Binder design against a YbaK/aminoacyl-tRNA synthetase-associated domain-containing protein

The target was a YbaK/aminoacyl-tRNA synthetase-associated domain-containing protein from unclassified Candidatus Omnitrophota.

Target sequence: MKTVNTLYDFLMEKHVPFQTIPHQKTYTALSTANEEHVPPRQVAKAVIVKADGTDVMVVIPANRMLNLFKLSDALGTTSIKVEEEREFKELFPGCELGAMPPIGSLYDMPSIVDVRLTENKEIFFNGGTHKESVKIATADFLRISEAEIADLVAE

Starting minibinder sequence: HRKLLTKEEAEEMVGYFIIIAEYLPFESEDGKFDEKLEELLYEMAKLVDKLGDLVDEYIEKGLKDEELNEKIYDARDELEELKDEIEEHIKKLQ

Every structure and every effect on binding described here was predicted by computation, not measured.

1. The first step made the replacements E11R+E22M+Y23I+E27L. Binder E22 had hydrogen-bonded to the backbone of target A29 and formed a salt bridge with target K45, while binder Y23 lay against target A46, V47 and V82. The other two made only marginal contact. The variant was predicted to bind far more weakly than its parent, the starting design. M22 made none of the polar contacts and I23 kept only target V82, so weakening two neighbouring anchors at once was the likely cost.

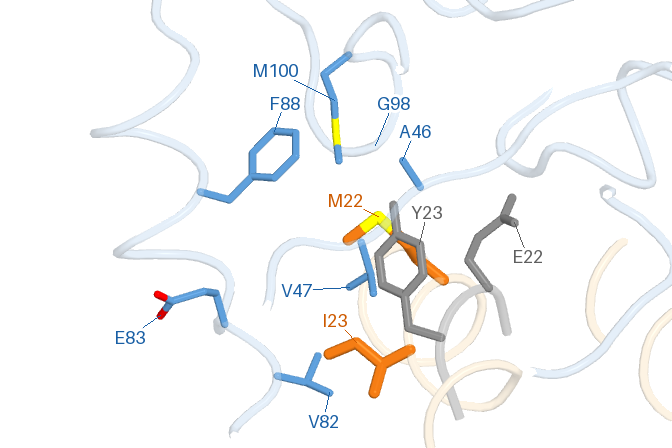
Binder E22M+Y23I near target A46, V47, V82 and F88, with old side chains gray, new ones orange and target residues blue. Dashes in these pictures mark polar contacts in a single prediction; only those that persist from model to model count as bonds in the text.

2. Next came Y23L+K32V+F33K+V48L. Besides Y23, this altered binder F33, which covered target R64, M65, A154 and E155, binder V48, which met target T28, and the peripheral K32. The set was expected to reduce affinity greatly. L23 still reached target V47 and V82, and L48 shifted to target Y27, but K33 only grazed target E155. Removing nonpolar cover from target M65 may have contributed.

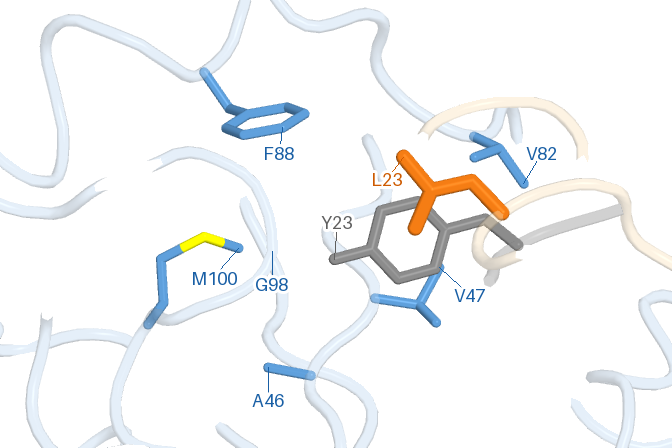
Binder Y23L beside target A46, V47 and V82.

3. E22D+F26H+S28N+E29P shortened the acid facing target K45 and altered a binder loop that ran along target residues 65 to 69. Predicted affinity was about unchanged, and the parent stayed. D22 kept the hydrogen bonds to target A29 and K45 without the salt bridge, and H26 kept the backbone pairing with target L66 and L68. That reliance on backbone atoms may explain the loop's tolerance.

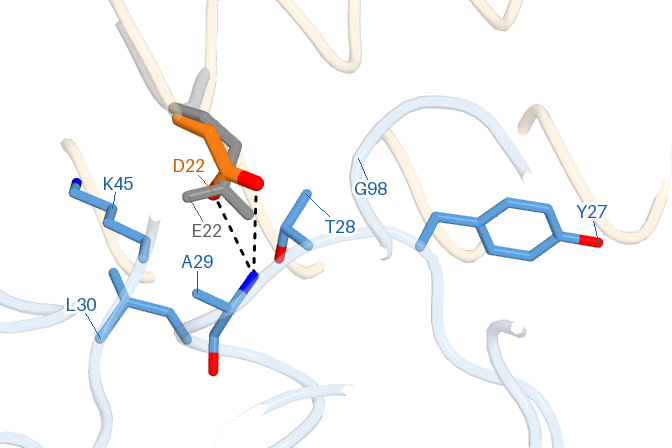
Binder E22D among target T28, A29 and K45.

4. In E12I+I19F+A45R+G52L, binder E12 had been peripheral, I19 had touched target E84, E85 and L97, A45 had met target L30, and the G52 backbone had hydrogen-bonded to target Y27. The design was predicted to bind much more weakly. It could not be placed reliably on the target, so crowding by the larger side chains is only a guess.

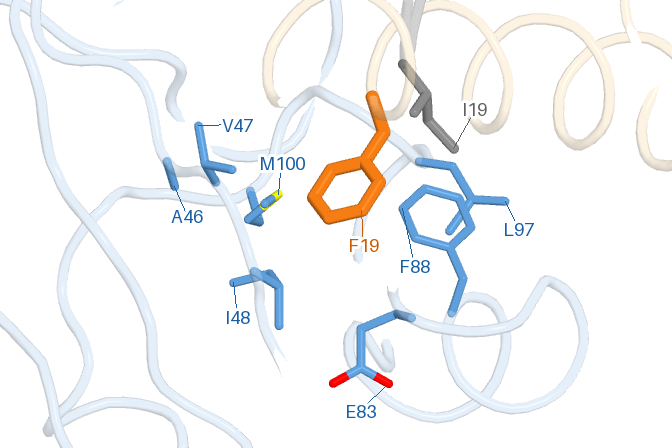
Binder I19F with target I48, F88 and L97.

5. The step P25A+E29D+F33P+V48A changed binder residues that had rested, in order, on target L66 and L68, on F69, on the patch around M65, and on T28. It was expected to reduce affinity sharply. A25 and D29 kept their partners, but P33 retained only target E155, and A48 scarcely reached target T28. Lost nonpolar packing was a plausible cause.

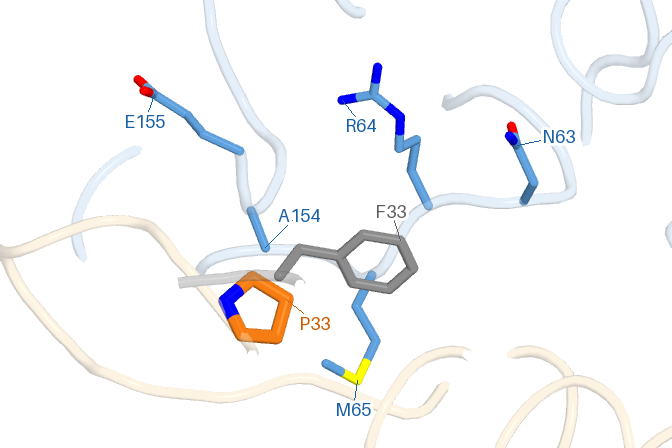
Binder F33P near target R64, M65 and E155.

6. With E12Q+Y16D+Y23P+A45L, two binder residues that skimmed target E85 changed along with Y23, on target A46, V47 and V82, and A45, on target L30. Far weaker binding was predicted, and no dependable arrangement of the complex emerged. Proline lacks a backbone amide hydrogen and may have distorted the end of the first helix, although its effect was not isolated.

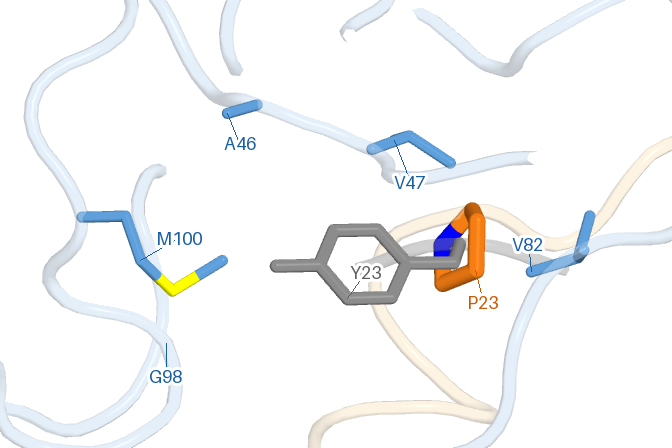
Binder Y23P with target A46, V47 and V82.

7. G15R+A45L+D49I+G52L mostly concerned the binder's second helix, where A45 met target L30, D49 hydrogen-bonded to target S31 and the Y27 backbone, and G52 also bonded to Y27. Binder G15 lay just within reach of target E85 and L97. The variant was predicted to bind far more weakly, and its placement was uncertain. Isoleucine cannot supply aspartate's side-chain hydrogen bonds, and the small residues may have left little room for growth.

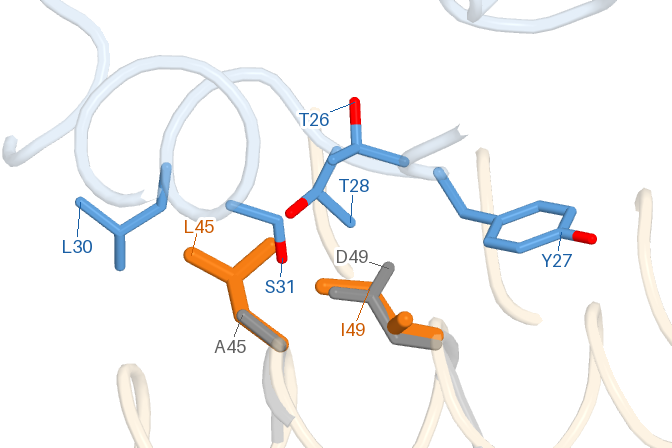
Binder D49I+A45L, overlaid on the parent's pose, with target Y27, L30 and S31.

8. The replacements I18L+S28L+E29Y+D56V followed. Binder I18 had touched target Y27 and L97, S28 and E29 had met target N67 and F69, and D56 had made a salt bridge to target K25 and a hydrogen bond to Y27. Together they were expected to reduce affinity greatly. L18 stayed well packed, but both loop residues lost steady contact and V56 merely leaned on target K25, suggesting that the missing polar bonds mattered.

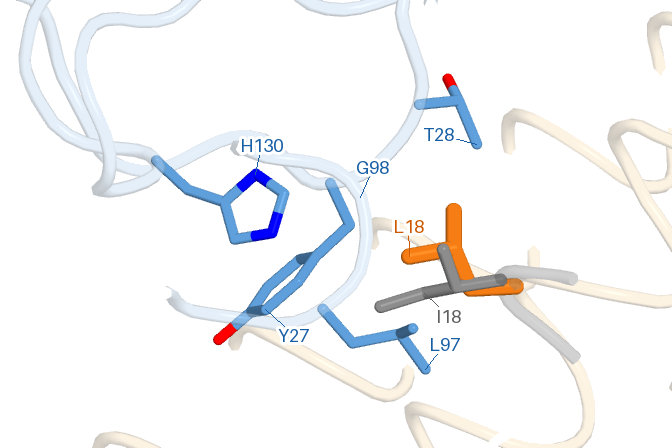
Binder I18L beside target Y27, T28 and L97.

9. I18F+E27P+F33M+L41Y involved binder I18, on target Y27 and L97, the loosely engaged E27, and F33 and L41, both on target M65. The result was predicted to bind much more weakly. F18 added target T28 and G98, Y41 stayed on M65, and M33 kept M65 alone. These contacts did not clearly explain so large a loss.

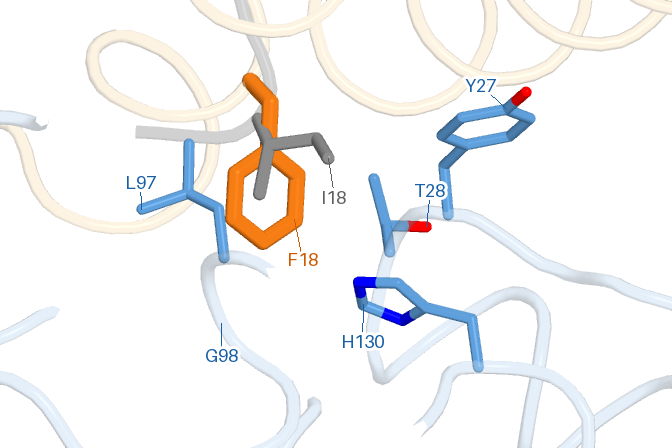
Binder I18F among target Y27, T28, L97 and G98.

10. Y23M+F33I replaced two binder aromatics, one on target A46, V47 and V82 and the other on the patch around target M65. The pair was expected to enhance affinity, and this design became the parent. M23 gave up the hydrogen bond to target A46 but reached F88, while I33 held target R64 and M65. Binder G31 gained a backbone hydrogen bond with target E155, and binder E22 lost its salt bridge. Flexible methionine may have suited this nonpolar site better, though neither replacement was tested alone.

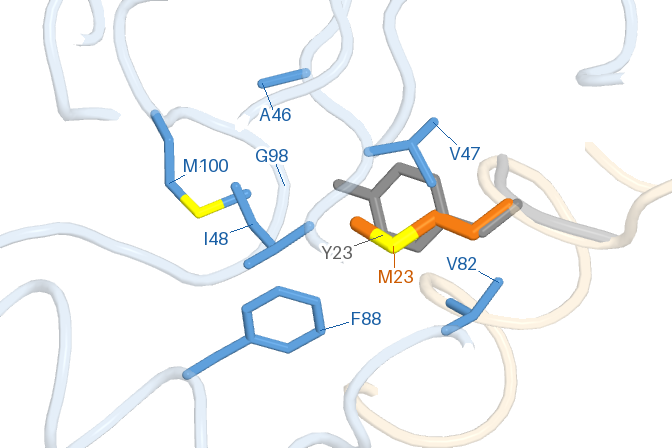
Binder Y23M near target V47, V82 and F88.

11. E22D was then made by itself, at a binder glutamate that touched target T28 and hydrogen-bonded to target A29 and K45. The design was predicted to bind more tightly and was carried forward. D22 preserved both bonds and lay against K45, while binder A21 and V48 gained contact with target T28. The shorter acid probably let the helices settle closer. In step 3, accompanying replacements or the different parent may have hidden this benefit.

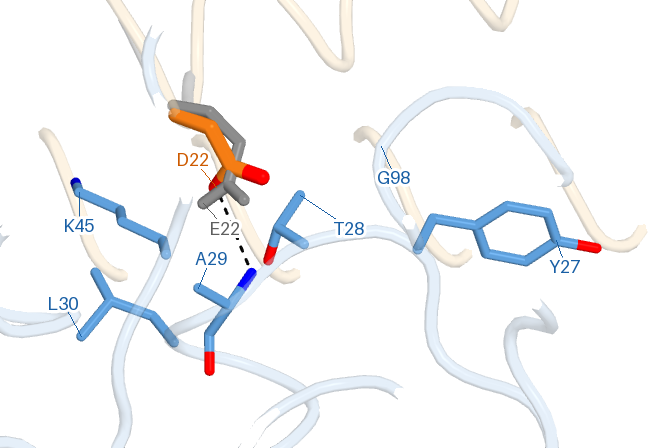
Binder E22D with target T28, A29 and K45.

12. D22L+L24R+I33P+D49E changed the binder's acids bonded to target A29 and S31, together with I33, on target M65, and L24, at the fringe of that patch. This was expected to reduce affinity severely. No trustworthy pose was obtained, but disturbing the hydrogen-bonding anchors of two helices at once was a reasonable explanation.

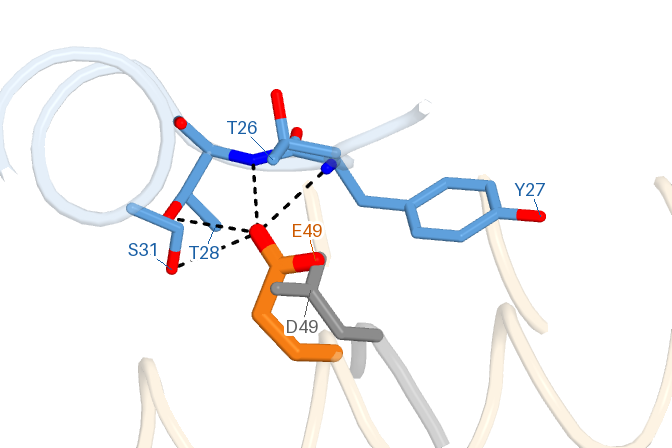
Binder D49E with target T26, Y27, T28 and S31.

13. I20A trimmed a residue of the binder's first helix that had no lasting contact with the target. Predicted binding was essentially the same, and the parent was retained. A20 was equally uninvolved, so this side chain seemed to matter little, although binder A45 picked up target T28.

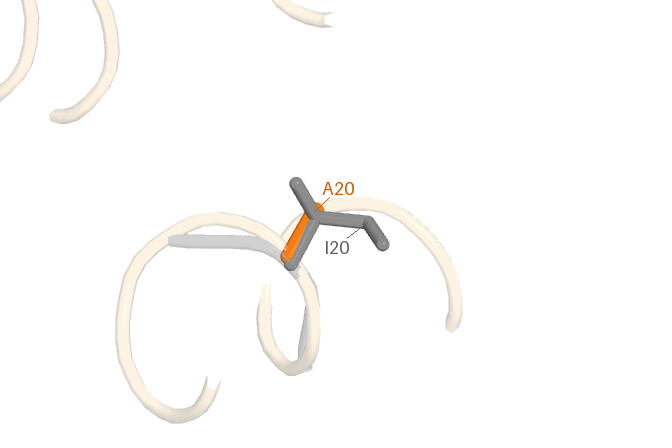
Binder I20A, with no target residue near enough to be drawn.

14. In L37K+D56Q, binder L37 had rested on target M65, and D56 had bonded to target K25 and Y27. The variant was predicted to bind far more weakly. Q56 hydrogen-bonded to both partners but made no salt bridge. K37 still touched target M65, whereas binder I90 no longer did. The lost charge pair, the new charge in a nonpolar cluster, or both could have been responsible.

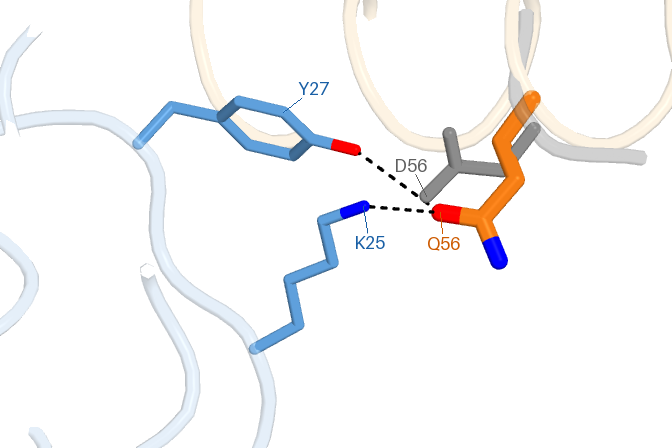
Binder D56Q beside target K25 and Y27.

15. E29P altered a binder loop residue lying against target F69. It was expected to leave affinity about where it was, and was not kept. P29 lay against the same ring, which suggested that this contact did not need the negative charge.

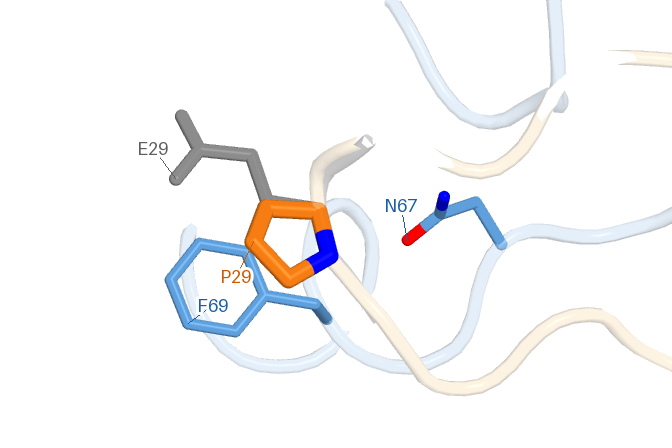
Binder E29P near target N67 and F69.

16. V14L enlarged a binder side chain touching target Y27. The design was predicted to bind about as tightly as the parent, which stayed. L14 met the same tyrosine, and its extra carbon apparently added little.

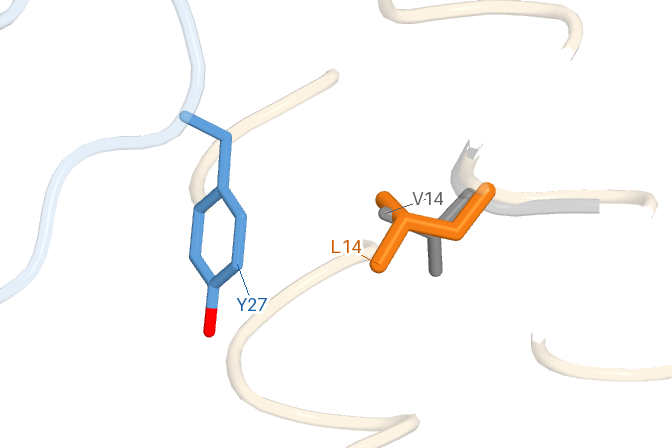
Binder V14L beside target Y27.

17. I33K+D56F replaced binder I33, on target M65, and D56, the partner of target K25 and Y27. The pair was expected to reduce affinity greatly. K33 left M65 for target E155, making a backbone hydrogen bond there, while F56 only brushed K25 and Y27. The new bond probably could not offset the lost packing and polar contacts.

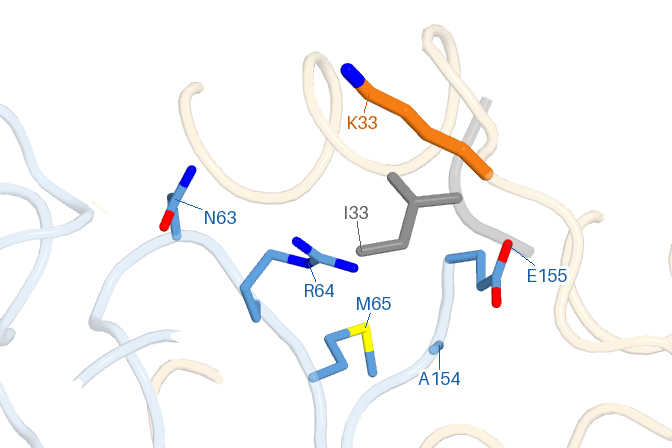
Binder I33K near target M65, A154 and E155.

18. In I19V+E27V+D30E+Y42W, binder I19 had touched target E85 and F88, and Y42 had touched target L30. Binder E27 made only glancing contact and D30 none that persisted. The design was predicted to bind more tightly and became the parent. W42 spread across target L30, S31 and N34, V19 kept its partners, and V27 and E30 remained largely uninvolved. Binder G31 lost its bond to target E155. Tryptophan's broader ring was a plausible source of the gain, but the four replacements were not separated.

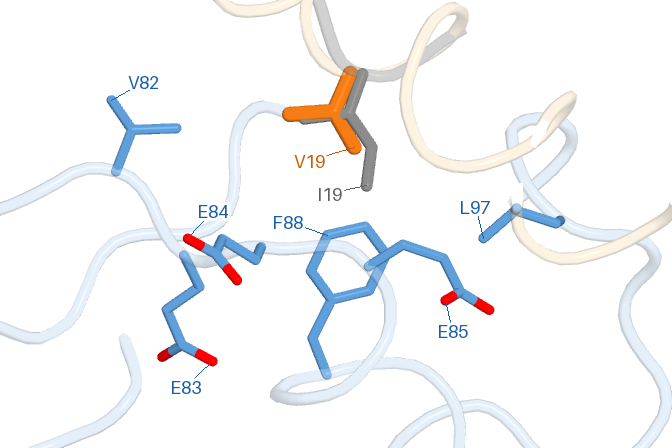
Binder I19V near target E85, F88 and L97.

The best design overall carried I19V+E22D+Y23M+E27V+D30E+F33I+Y42W and was predicted to bind far more tightly than the start, with a confidently modelled interface.

Final sequence: HRKLLTKEEAEEMVGYFIVIADMLPFVSEEGKIDEKLEELLWEMAKLVDKLGDLVDEYIEKGLKDEELNEKIYDARDELEELKDEIEEHIKKLQ

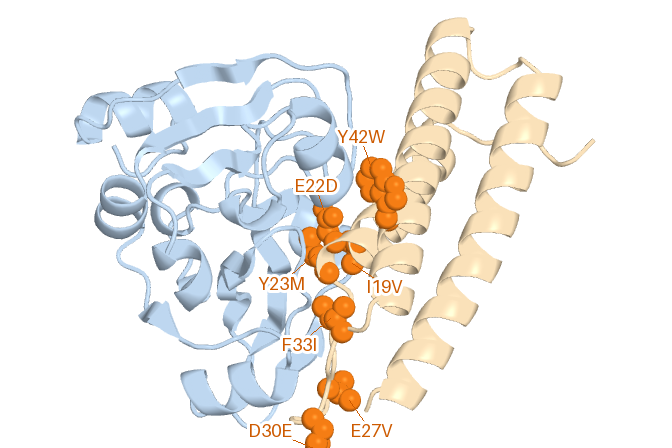
The final complex, with the target pale blue, the binder pale orange and side chains that differ from the start as orange spheres.

For this target, the predictions favored polar anchors set among nonpolar contacts. Binder position 22 did best as aspartate, bonded to the backbone of target A29, the only gain traced to a single replacement. The best design also kept binder D49 against target Y27 and S31, binder D56 against target K25 and Y27, and the backbone of binder residue 26 paired with target L66 and L68. The favored packing put binder M23 on target V47 and F88, binder W42 along target L30, S31 and N34, and binder F26, I33, L37, L41 and I90 around target M65. Aliphatic residues at binder positions 14 and 18 met target Y27, and V14L, I20A and E29P were each tolerated.

The predictions disfavored designs that removed the binder's acids at 22, 49 or 56, put lysine at 33 or 37, put proline at 23 or 33, or enlarged A45 and G52. Each of those warnings came from combined replacements, so none is established for one position alone.